Student: The target is a DUF6879 domain-containing protein from Streptosporangiales, possibly just one domain of it: MELISAERRNELILSSRTRLKLELRDRYAVDSTLFDAWRRGDAGTVRELTAPAATRVAAQVADGVSVRRIKVLSEPPSDYMRHMLDVSGVLVEAGEDIRWLPRRLASNVLLPANDFNVLDGTSVVFNVLDGDDSPAEQQLWTSMEVVNRCVSAFEDAWEFAIPHRDYLST

The starting design is a 78-residue minibinder: SIFEEELRRLLEEVRRIRPGGSPNAKRKLIALLIAYDMFDDFYDMAPFAEAVKGSSGTQSFFDAVEEELERQLERYEQ

Computed backbone of the complex, before any changes:
Amino acid sequence: MELISAERRNELILSSRTRLKLELRDRYAVDSTLFDAWRRGDAGTVRELTAPAATRVAAQVADGVSVRRIKVLSEPPSDYMRHMLDVSGVLVEAGEDIRWLPRRLASNVLLPANDFNVLDGTSVVFNVLDGDDSPAEQQLWTSMEVVNRCVSAFEDAWEFAIPHRDYLST
Amino acid sequence: SIFEEELRRLLEEVRRIRPGGSPNAKRKLIALLIAYDMFDDFYDMAPFAEAVKGSSGTQSFFDAVEEELERQLERYEQ
């Protein structure tokens, strides 16, 4: 295990061709500009703030990058997660394969304690949060035992996770 | 590296939008930073979120973002 900077994490992710991303939290303590625009119903600002992300994702997918993403959530969704549900369609239309895993469907799935991104099947980066849901550290693991456990956990959860369009229609 | 190239492109774009006097210049910058965050998992803004703490206006916000980008690019200098 190696502690890495956010910059090093971003470099590793951007250089990867396949990504298995697991997001476990109902809230993250990040910049609130997008969430605040969403909460006040400012659809124009929400579109402006998300359009560059859609463009970047579409370019990566067109270049052959494969992203599968599982978002674990509690139900009924918090306002934060409702906003994430609403804005994730932009990424799905751009080519990310996003599925939602309600905790009510996850009781028999063994997941690690921290969010992760498996990169190219050869490394995994864990995002460790502090007690206030703020980023605390980034951990790079290249042990194939750890990587394979994360891949297995992701694939098990993926089978129960609901594709974005299907989740919205329920 | 691909990451260095992306950082240089982001810095160029930040500099391009900064002097326009646009009432939405700060919002355009936030949209660019969110693009990196949404691509990764919404944590990638942590260095920029820390850098912009205490900024009190649009110009000091841009100063903080440019300084952080220049700091990250320093590791590619020889």

How does it sit?

Tutor: Every structure and outcome here is a computational prediction, with no experimental measurement behind it. Residues are the binder's unless I call them the target's. Helix 2 lays Ile30, Ala31, Ile34, Ala35 and Met38 along the target surface around Leu49, Pro52 and Ala53. In the following loop, Asp41 pairs with target Arg9 and Lys21. Helices 1 and 4 meet the target helix bearing Glu7, Glu11 and Leu14.

Student: The first candidate combines p.Phe39Tyr and p.Tyr76Trp. Phe39 rests against target Val57 and Gln60, and Tyr76 hydrogen-bonds to target Glu11. Can these edits be regarded as beneficial?

Tutor: No, they are predicted to be detrimental. The candidate has no reliable placement, so contacts cannot explain the loss. Tryptophan removes a hydrogen-bonding hydroxyl, but either edit could be responsible.

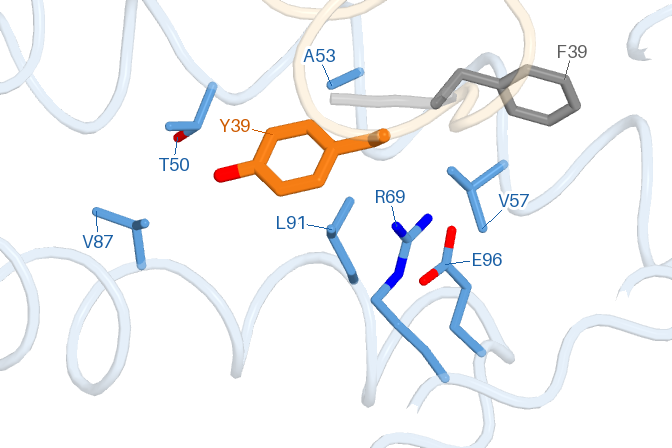
The p.Phe39Tyr variant overlaid on the earlier pose near target Val57 and Arg69, with the old side chain gray, the new orange and target residues blue. Here and below, any dashes link polar atoms that lie close in one sampled model; the description keeps to bonds found in a majority of the models.

Student: Next come p.Tyr43Leu and p.Arg75Ser. Loop residue Tyr43 grazes target Arg9, while Arg75 in helix 4 forms a salt bridge with target Glu11. Is my colleague right that this candidate binds more poorly?

Tutor: Yes, by the prediction. Its position on the target is uncertain. Serine cannot form that salt bridge, which may contribute.

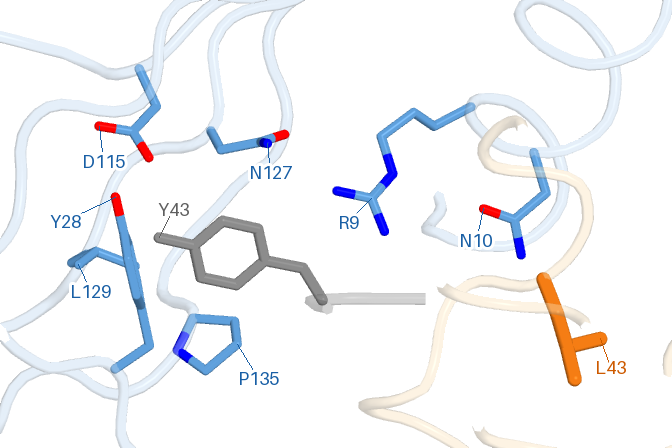
The p.Tyr43Leu variant overlaid on the earlier pose near target Arg9 and Asn10.

Student: In helix 2, Ala35 sits against target Pro52 and Ala53, and Tyr36 against target Arg56. Do p.Ala35Pro and p.Tyr36Trp sacrifice binding strength?

Tutor: Yes, predicted strength falls sharply, and no dependable pose emerges. Proline lacks the backbone hydrogen a helix needs and may distort this one, though tryptophan could also be at fault.

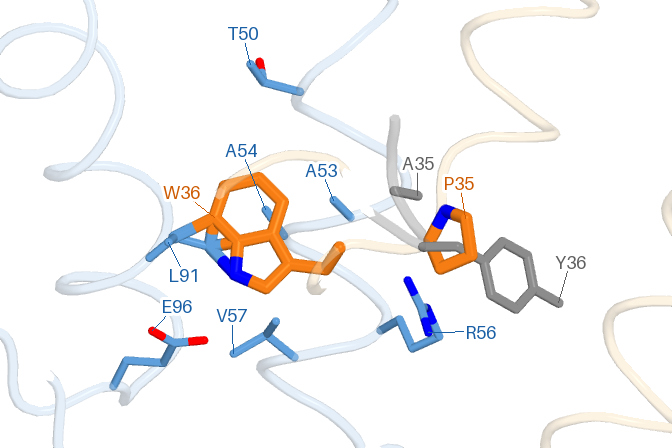
The p.Tyr36Trp and p.Ala35Pro edits near target Ala53 and Arg56.

Student: Tyr43 still only brushes target Arg9. Is p.Tyr43Thr alone favourable or unfavourable?

Tutor: Favourable in the prediction, so it becomes the running best. Thr43 lightly touches target Val30 and Tyr80. The binder shifts, Asp40 gains a salt bridge with target Lys21, and Phe39 loses a backbone hydrogen bond to target Arg69. Perhaps a small polar residue lets the loop settle more easily.

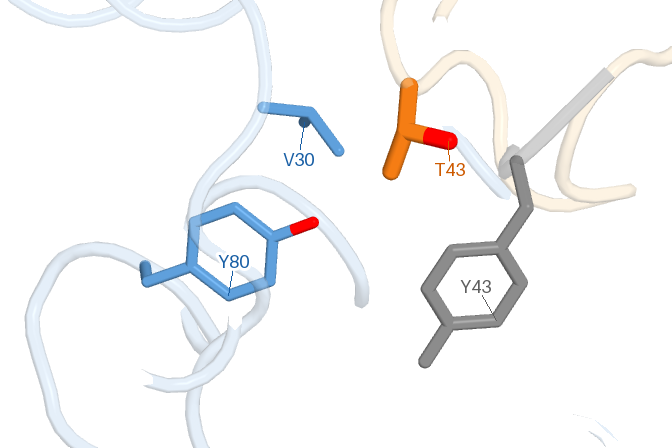
The p.Tyr43Thr edit near target Val30 and Tyr80, with the old binder overlaid on the new pose.

Student: Ser1 skims target Glu11. Ala35, still against target Pro52 and Ala53, now has a backbone hydrogen bond to target Arg56. Can p.Ser1Thr with p.Ala35Val be considered beneficial?

Tutor: No, the pair is computed to be strongly detrimental, with no trustworthy pose. I suspect branched valine crowds a snug site and suits the helix less well, but it is not tested alone.

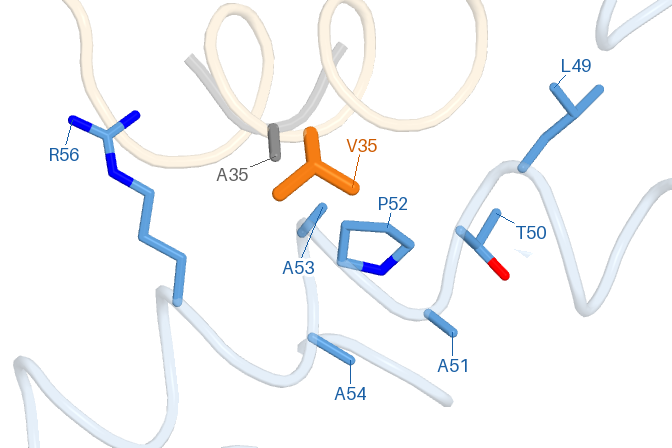
The p.Ala35Val variant overlaid on the earlier pose near target Pro52, Ala53 and Arg56.

Student: Consider p.Ser1Asn, p.Phe3Tyr and p.Arg71Ile. Ser1 is beside target Glu11, Phe3 covers target Glu7, Asn10, Glu11 and Leu14, and Arg71 pairs with target Glu7. My colleague expects poorer binding. Is that so?

Tutor: No, predicted binding is comparable, and the running best stays. Asn1 hydrogen-bonds to target Glu11 and Tyr3 keeps the ring's contacts, while Ile71 has no lasting partner. As the pose moves, Asp40 loses its salt bridges to target Arg9 and Lys21. Gains and losses may cancel.

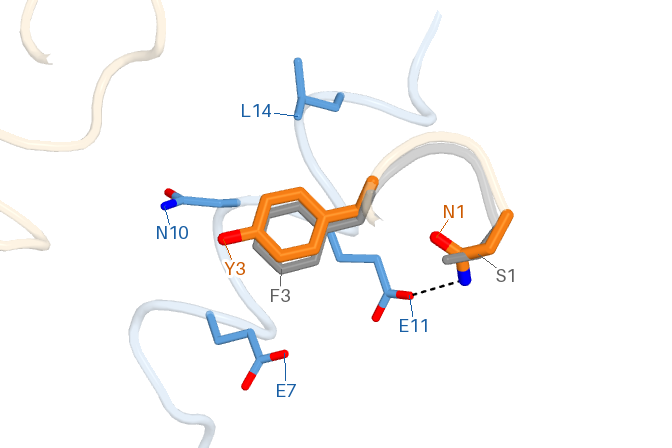
The p.Phe3Tyr and p.Ser1Asn edits near target Glu7, Asn10, Glu11 and Leu14.

Student: Ile2 hardly reaches target Ser15, and Arg27 in helix 2 forms a salt bridge with target Glu48. Do p.Ile2Ala and p.Arg27Leu sacrifice strength?

Tutor: No, predicted strength improves, and both carry forward. Ala2 grazes target Leu14, while Leu27 nestles against target Thr45, Glu48 and Leu49. Phe42 also gains contact with target Asn127. Nonpolar packing may be worth more than an exposed salt bridge, though the edits share the credit.

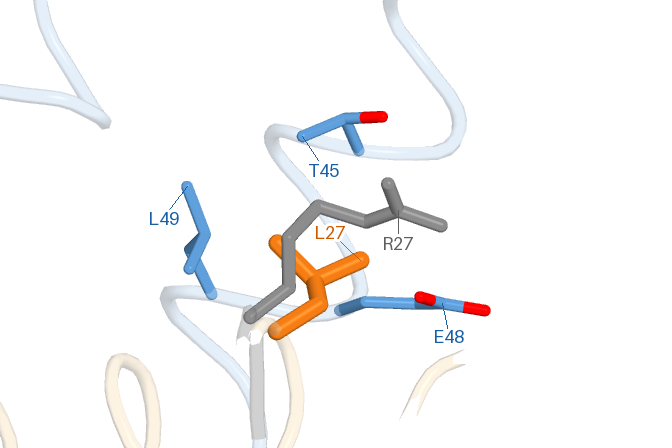
The p.Arg27Leu edit near target Thr45, Glu48 and Leu49.

Student: In the loop, Phe42 lies against target Tyr28 and Asn127, and Thr43 now hydrogen-bonds to target Arg9. How would you class p.Phe42Leu with p.Thr43Leu?

Tutor: As very unfavourable for predicted binding. In a shifted pose, Leu42 meets target Asn10, Ile13 and Leu14, but Leu43 only skims target Arg9 and Asn10. Both candidates with leucine at 43 lose ground, so threonine's small size or hydroxyl may matter.

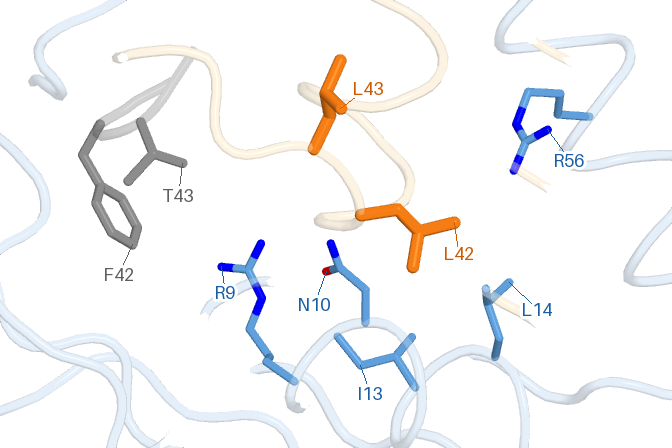
The p.Phe42Leu and p.Thr43Leu edits near target Arg9, Asn10 and Leu14, with the old binder overlaid on the new pose.

Student: Asp37 in helix 2 hydrogen-bonds to target Asn10. Is p.Asp37Glu beneficial alongside p.Phe42Leu, which again replaces the ring against target Tyr28 and Asn127?

Tutor: No, the combination is modelled as detrimental. The binder moves, Glu37 rests on target Val30, and Leu42 on target Asn10. Losing the aspartate's hydrogen bond may be the cost, but this pair cannot settle that.

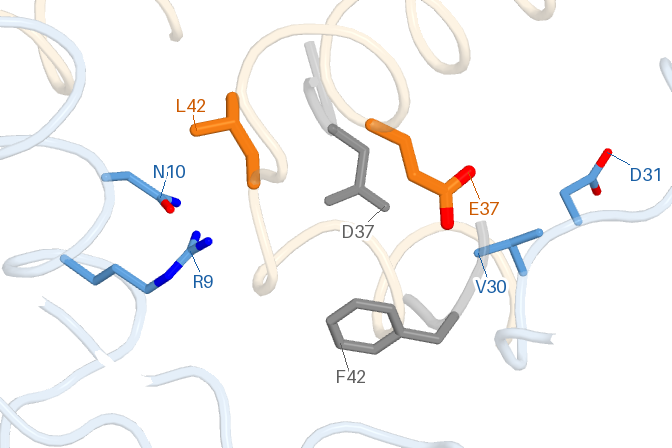
The p.Phe42Leu and p.Asp37Glu edits near target Asn10 and Val30, with the old binder overlaid on the new pose.

Student: Then take p.Asp37Glu alone, at that same contact with target Asn10. Does it bind more poorly than the running best, as my colleague thinks?

Tutor: Yes, the prediction supports your colleague. Glu37 holds no steady contact, the pose shifts, and Ala35 loses its backbone hydrogen bond to target Arg56. The charge is unchanged, so the extra length is the likely problem.

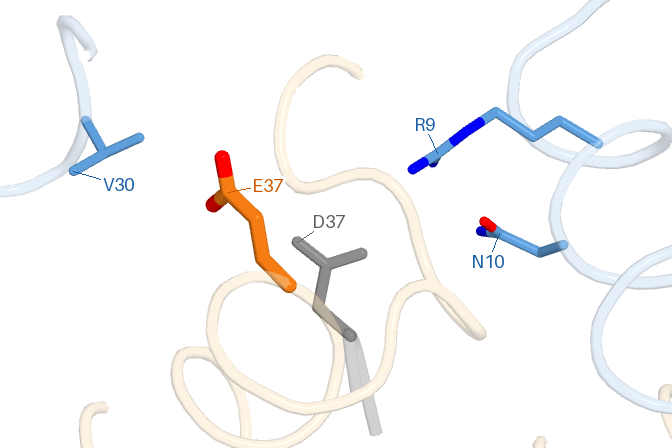
The p.Asp37Glu edit near target Arg9, Asn10 and Val30.

Student: Ala35 lies against target Pro52, Ala53 and Arg56, Met38 touches target Ile13, and Tyr76 bonds to target Glu11. Do p.Ala35Glu, p.Met38Phe and p.Tyr76Gln sacrifice strength?

Tutor: Yes, computed strength drops. Glu35 gains a salt bridge with target Arg56 and Phe38 meets target Ala53 and Val57, but Gln76 loses the hydrogen bond. Tyr36 leaves target Arg56, and Phe39 leaves target Leu34 and Thr50. The added bulk may displace helix 2.

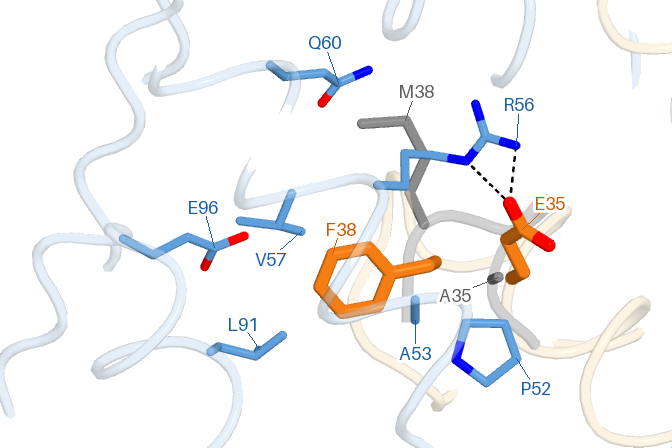
The p.Ala35Glu and p.Met38Phe edits near target Ala53, Arg56 and Val57.

Student: Leu27 contacts target Thr45, Glu48 and Leu49, Ala35 sits as before, and Asp41 brushes target Glu23, Tyr28 and Val30. Are p.Leu27Phe, p.Ala35Tyr and p.Asp41Glu favourable or unfavourable?

Tutor: Strongly unfavourable, as predicted, with no credible placement. All enlarge a side chain. Crowding at 35 would fit the earlier losses, although none isolates that position.

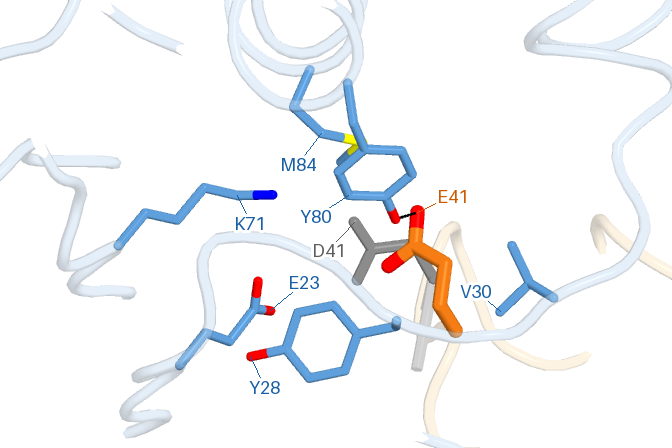
The p.Asp41Glu edit near target Glu23, Tyr28 and Val30.

Student: Glu6 in helix 1 touches target Leu14 and pairs with target Arg56, while Pro47 in helix 3 rests on target Ala6. Can p.Glu6Arg with p.Pro47Leu be regarded as beneficial?

Tutor: No, the predicted effect is severely detrimental, and the pose is unresolved. The charge reversal could turn attraction to target Arg56 into repulsion, and replacing proline might also disturb helix 3.

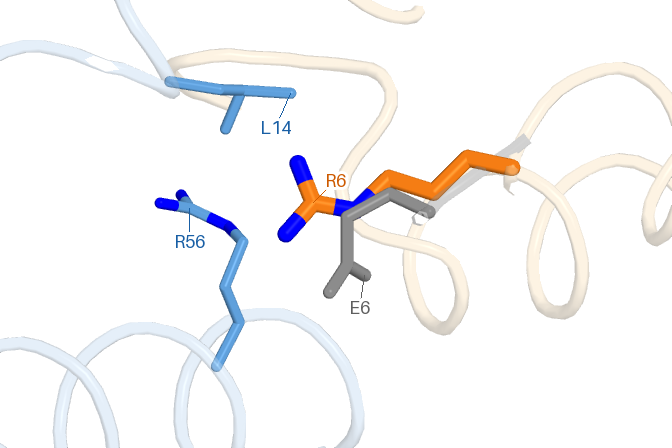
The p.Glu6Arg edit near target Leu14 and Arg56.

Student: Now consider p.Phe39Thr, p.Phe42Leu and p.Ala49Phe. Phe39 lies among target Leu34, Thr50, Ala53, Val87 and Leu91, Phe42 contacts target Tyr28 and Asn127, and Ala49 in helix 3 has no steady partner. My colleague expects weaker binding. Do you agree?

Tutor: No, it is predicted to bind more strongly and becomes the running best. Thr39 meets target Arg56, Leu42 target Asn10 and Leu14, and Phe49 target Asp31. The binder resettles, with Met38 in the nonpolar patch Phe39 occupied and the backbones of Ala2 and Phe3 bonding to target Glu11. Leu42 also appears in losing candidates, so its value may depend on its partners.

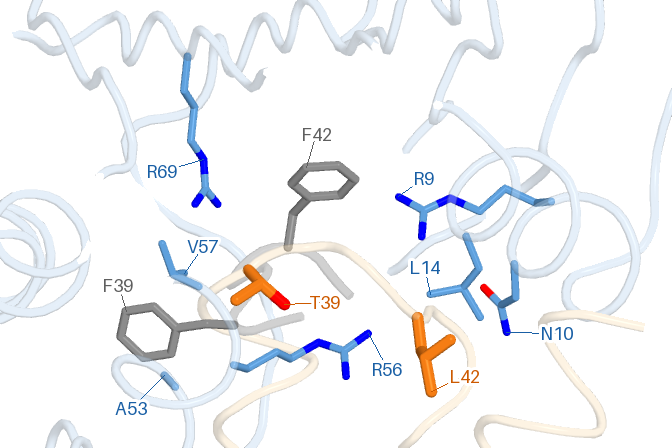
The p.Phe39Thr and p.Phe42Leu edits near target Asn10, Leu14 and Arg56.

Student: Phe3 still covers target Glu7, Asn10, Glu11 and Leu14, and Arg75 now pairs with target Glu7. Do p.Phe3Ser and p.Arg75His sacrifice strength?

Tutor: Yes, modelled binding weakens. Ser3 retains only target Glu11, and His75 has no stable contact. Losing either the ring's broad surface or arginine's reach and charge could explain it.

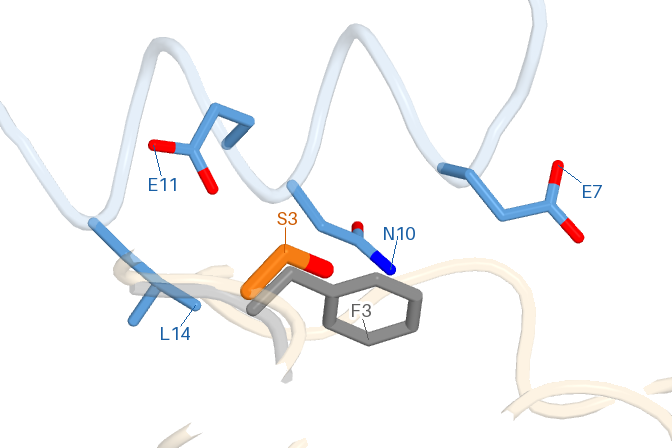
The p.Phe3Ser edit near target Glu7, Asn10, Glu11 and Leu14.

Student: Ala2 contacts target Glu11 and Leu14, Ile30 rests on target Thr33 and Leu49, and loop residue Asp44 on target Ala6. Would p.Ala2Glu, p.Ile30Ser and p.Asp44Lys be favourable?

Tutor: They are predicted to be unfavourable. Glu2 keeps target Leu14 but loses the backbone bond to target Glu11, and Ser30 scarcely reaches target Leu49. Lys44 meets target Asn10 but brings positive charge near target Arg56. Lost packing and repulsion may both contribute.

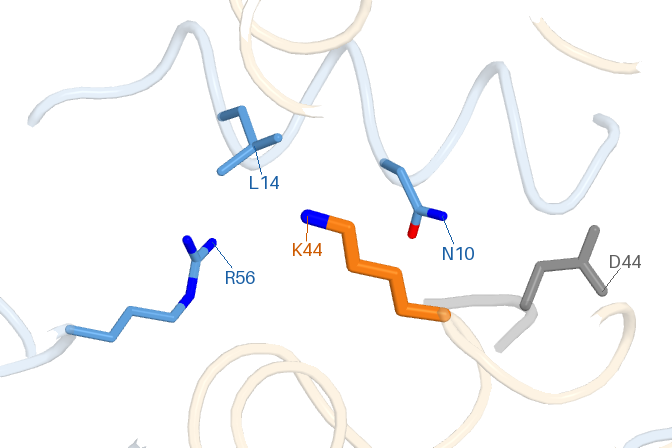
The p.Asp44Lys edit near target Asn10, Leu14 and Arg56, with the old binder overlaid on the new pose.

Student: Leu42 sits against target Asn10 and Leu14, and Phe49 against target Asp31. Can p.Leu42Ala with p.Phe49His be considered beneficial?

Tutor: No, the prediction is detrimental. His49 keeps its partner, but Ala42 touches target Tyr28 instead, and Ala2 and Phe3 lose their backbone bonds to target Glu11. Alanine may be too small to brace this region, though histidine could share the blame.

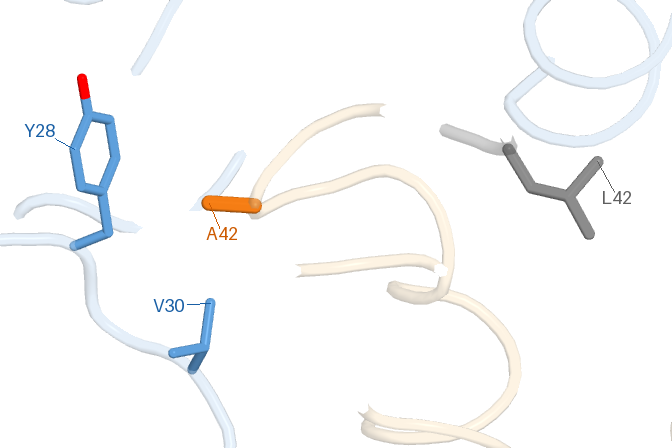
The p.Leu42Ala edit near target Tyr28 and Val30, with the old binder overlaid on the new pose.

Student: Which design is best overall?

Tutor: The one carrying p.Ile2Ala, p.Arg27Leu, p.Phe39Thr, p.Phe42Leu, p.Tyr43Thr and p.Ala49Phe. It is predicted to bind far better than the start, with a confidently modelled interface: SAFEEELRRLLEEVRRIRPGGSPNAKLKLIALLIAYDMTDDLTDMAPFFEAVKGSSGTQSFFDAVEEELERQLERYEQ

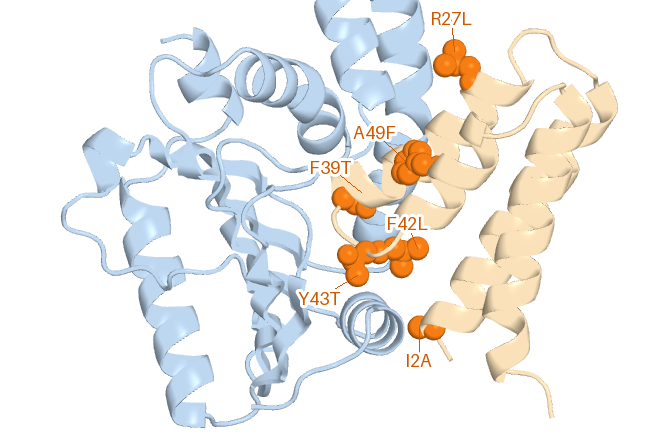
The whole final complex, with the target pale blue, the binder pale orange and side chains that differ from the start as orange spheres.

Student: What does this target want from a binder?

Tutor: The predictions favour a nonpolar face on helix 2, with Leu27, Ile30 and Ile34 around target Leu49, a small Ala35 against target Pro52 and Ala53, and Met38 reaching target Val87 and Leu91. They favour an aromatic ring at 3 and leucine at 42 by target Leu14, the latter accompanied by Thr39 and Phe49.

Charges should complement the target: Glu6, Asp40 and Asp41 face the basic group of target Arg9, Arg19, Lys21 and Arg56, while Lys53 pairs with target Asp31 and Arg75 with target Glu7.

Only threonine at 43 and the preference for aspartate over glutamate at 37 rest on single edits. More tentatively, the predictions argue against proline or bulk at 35, leucine at 43, positive charge near target Arg56, and shrinking Phe3, Ile30, Leu42 or Arg75.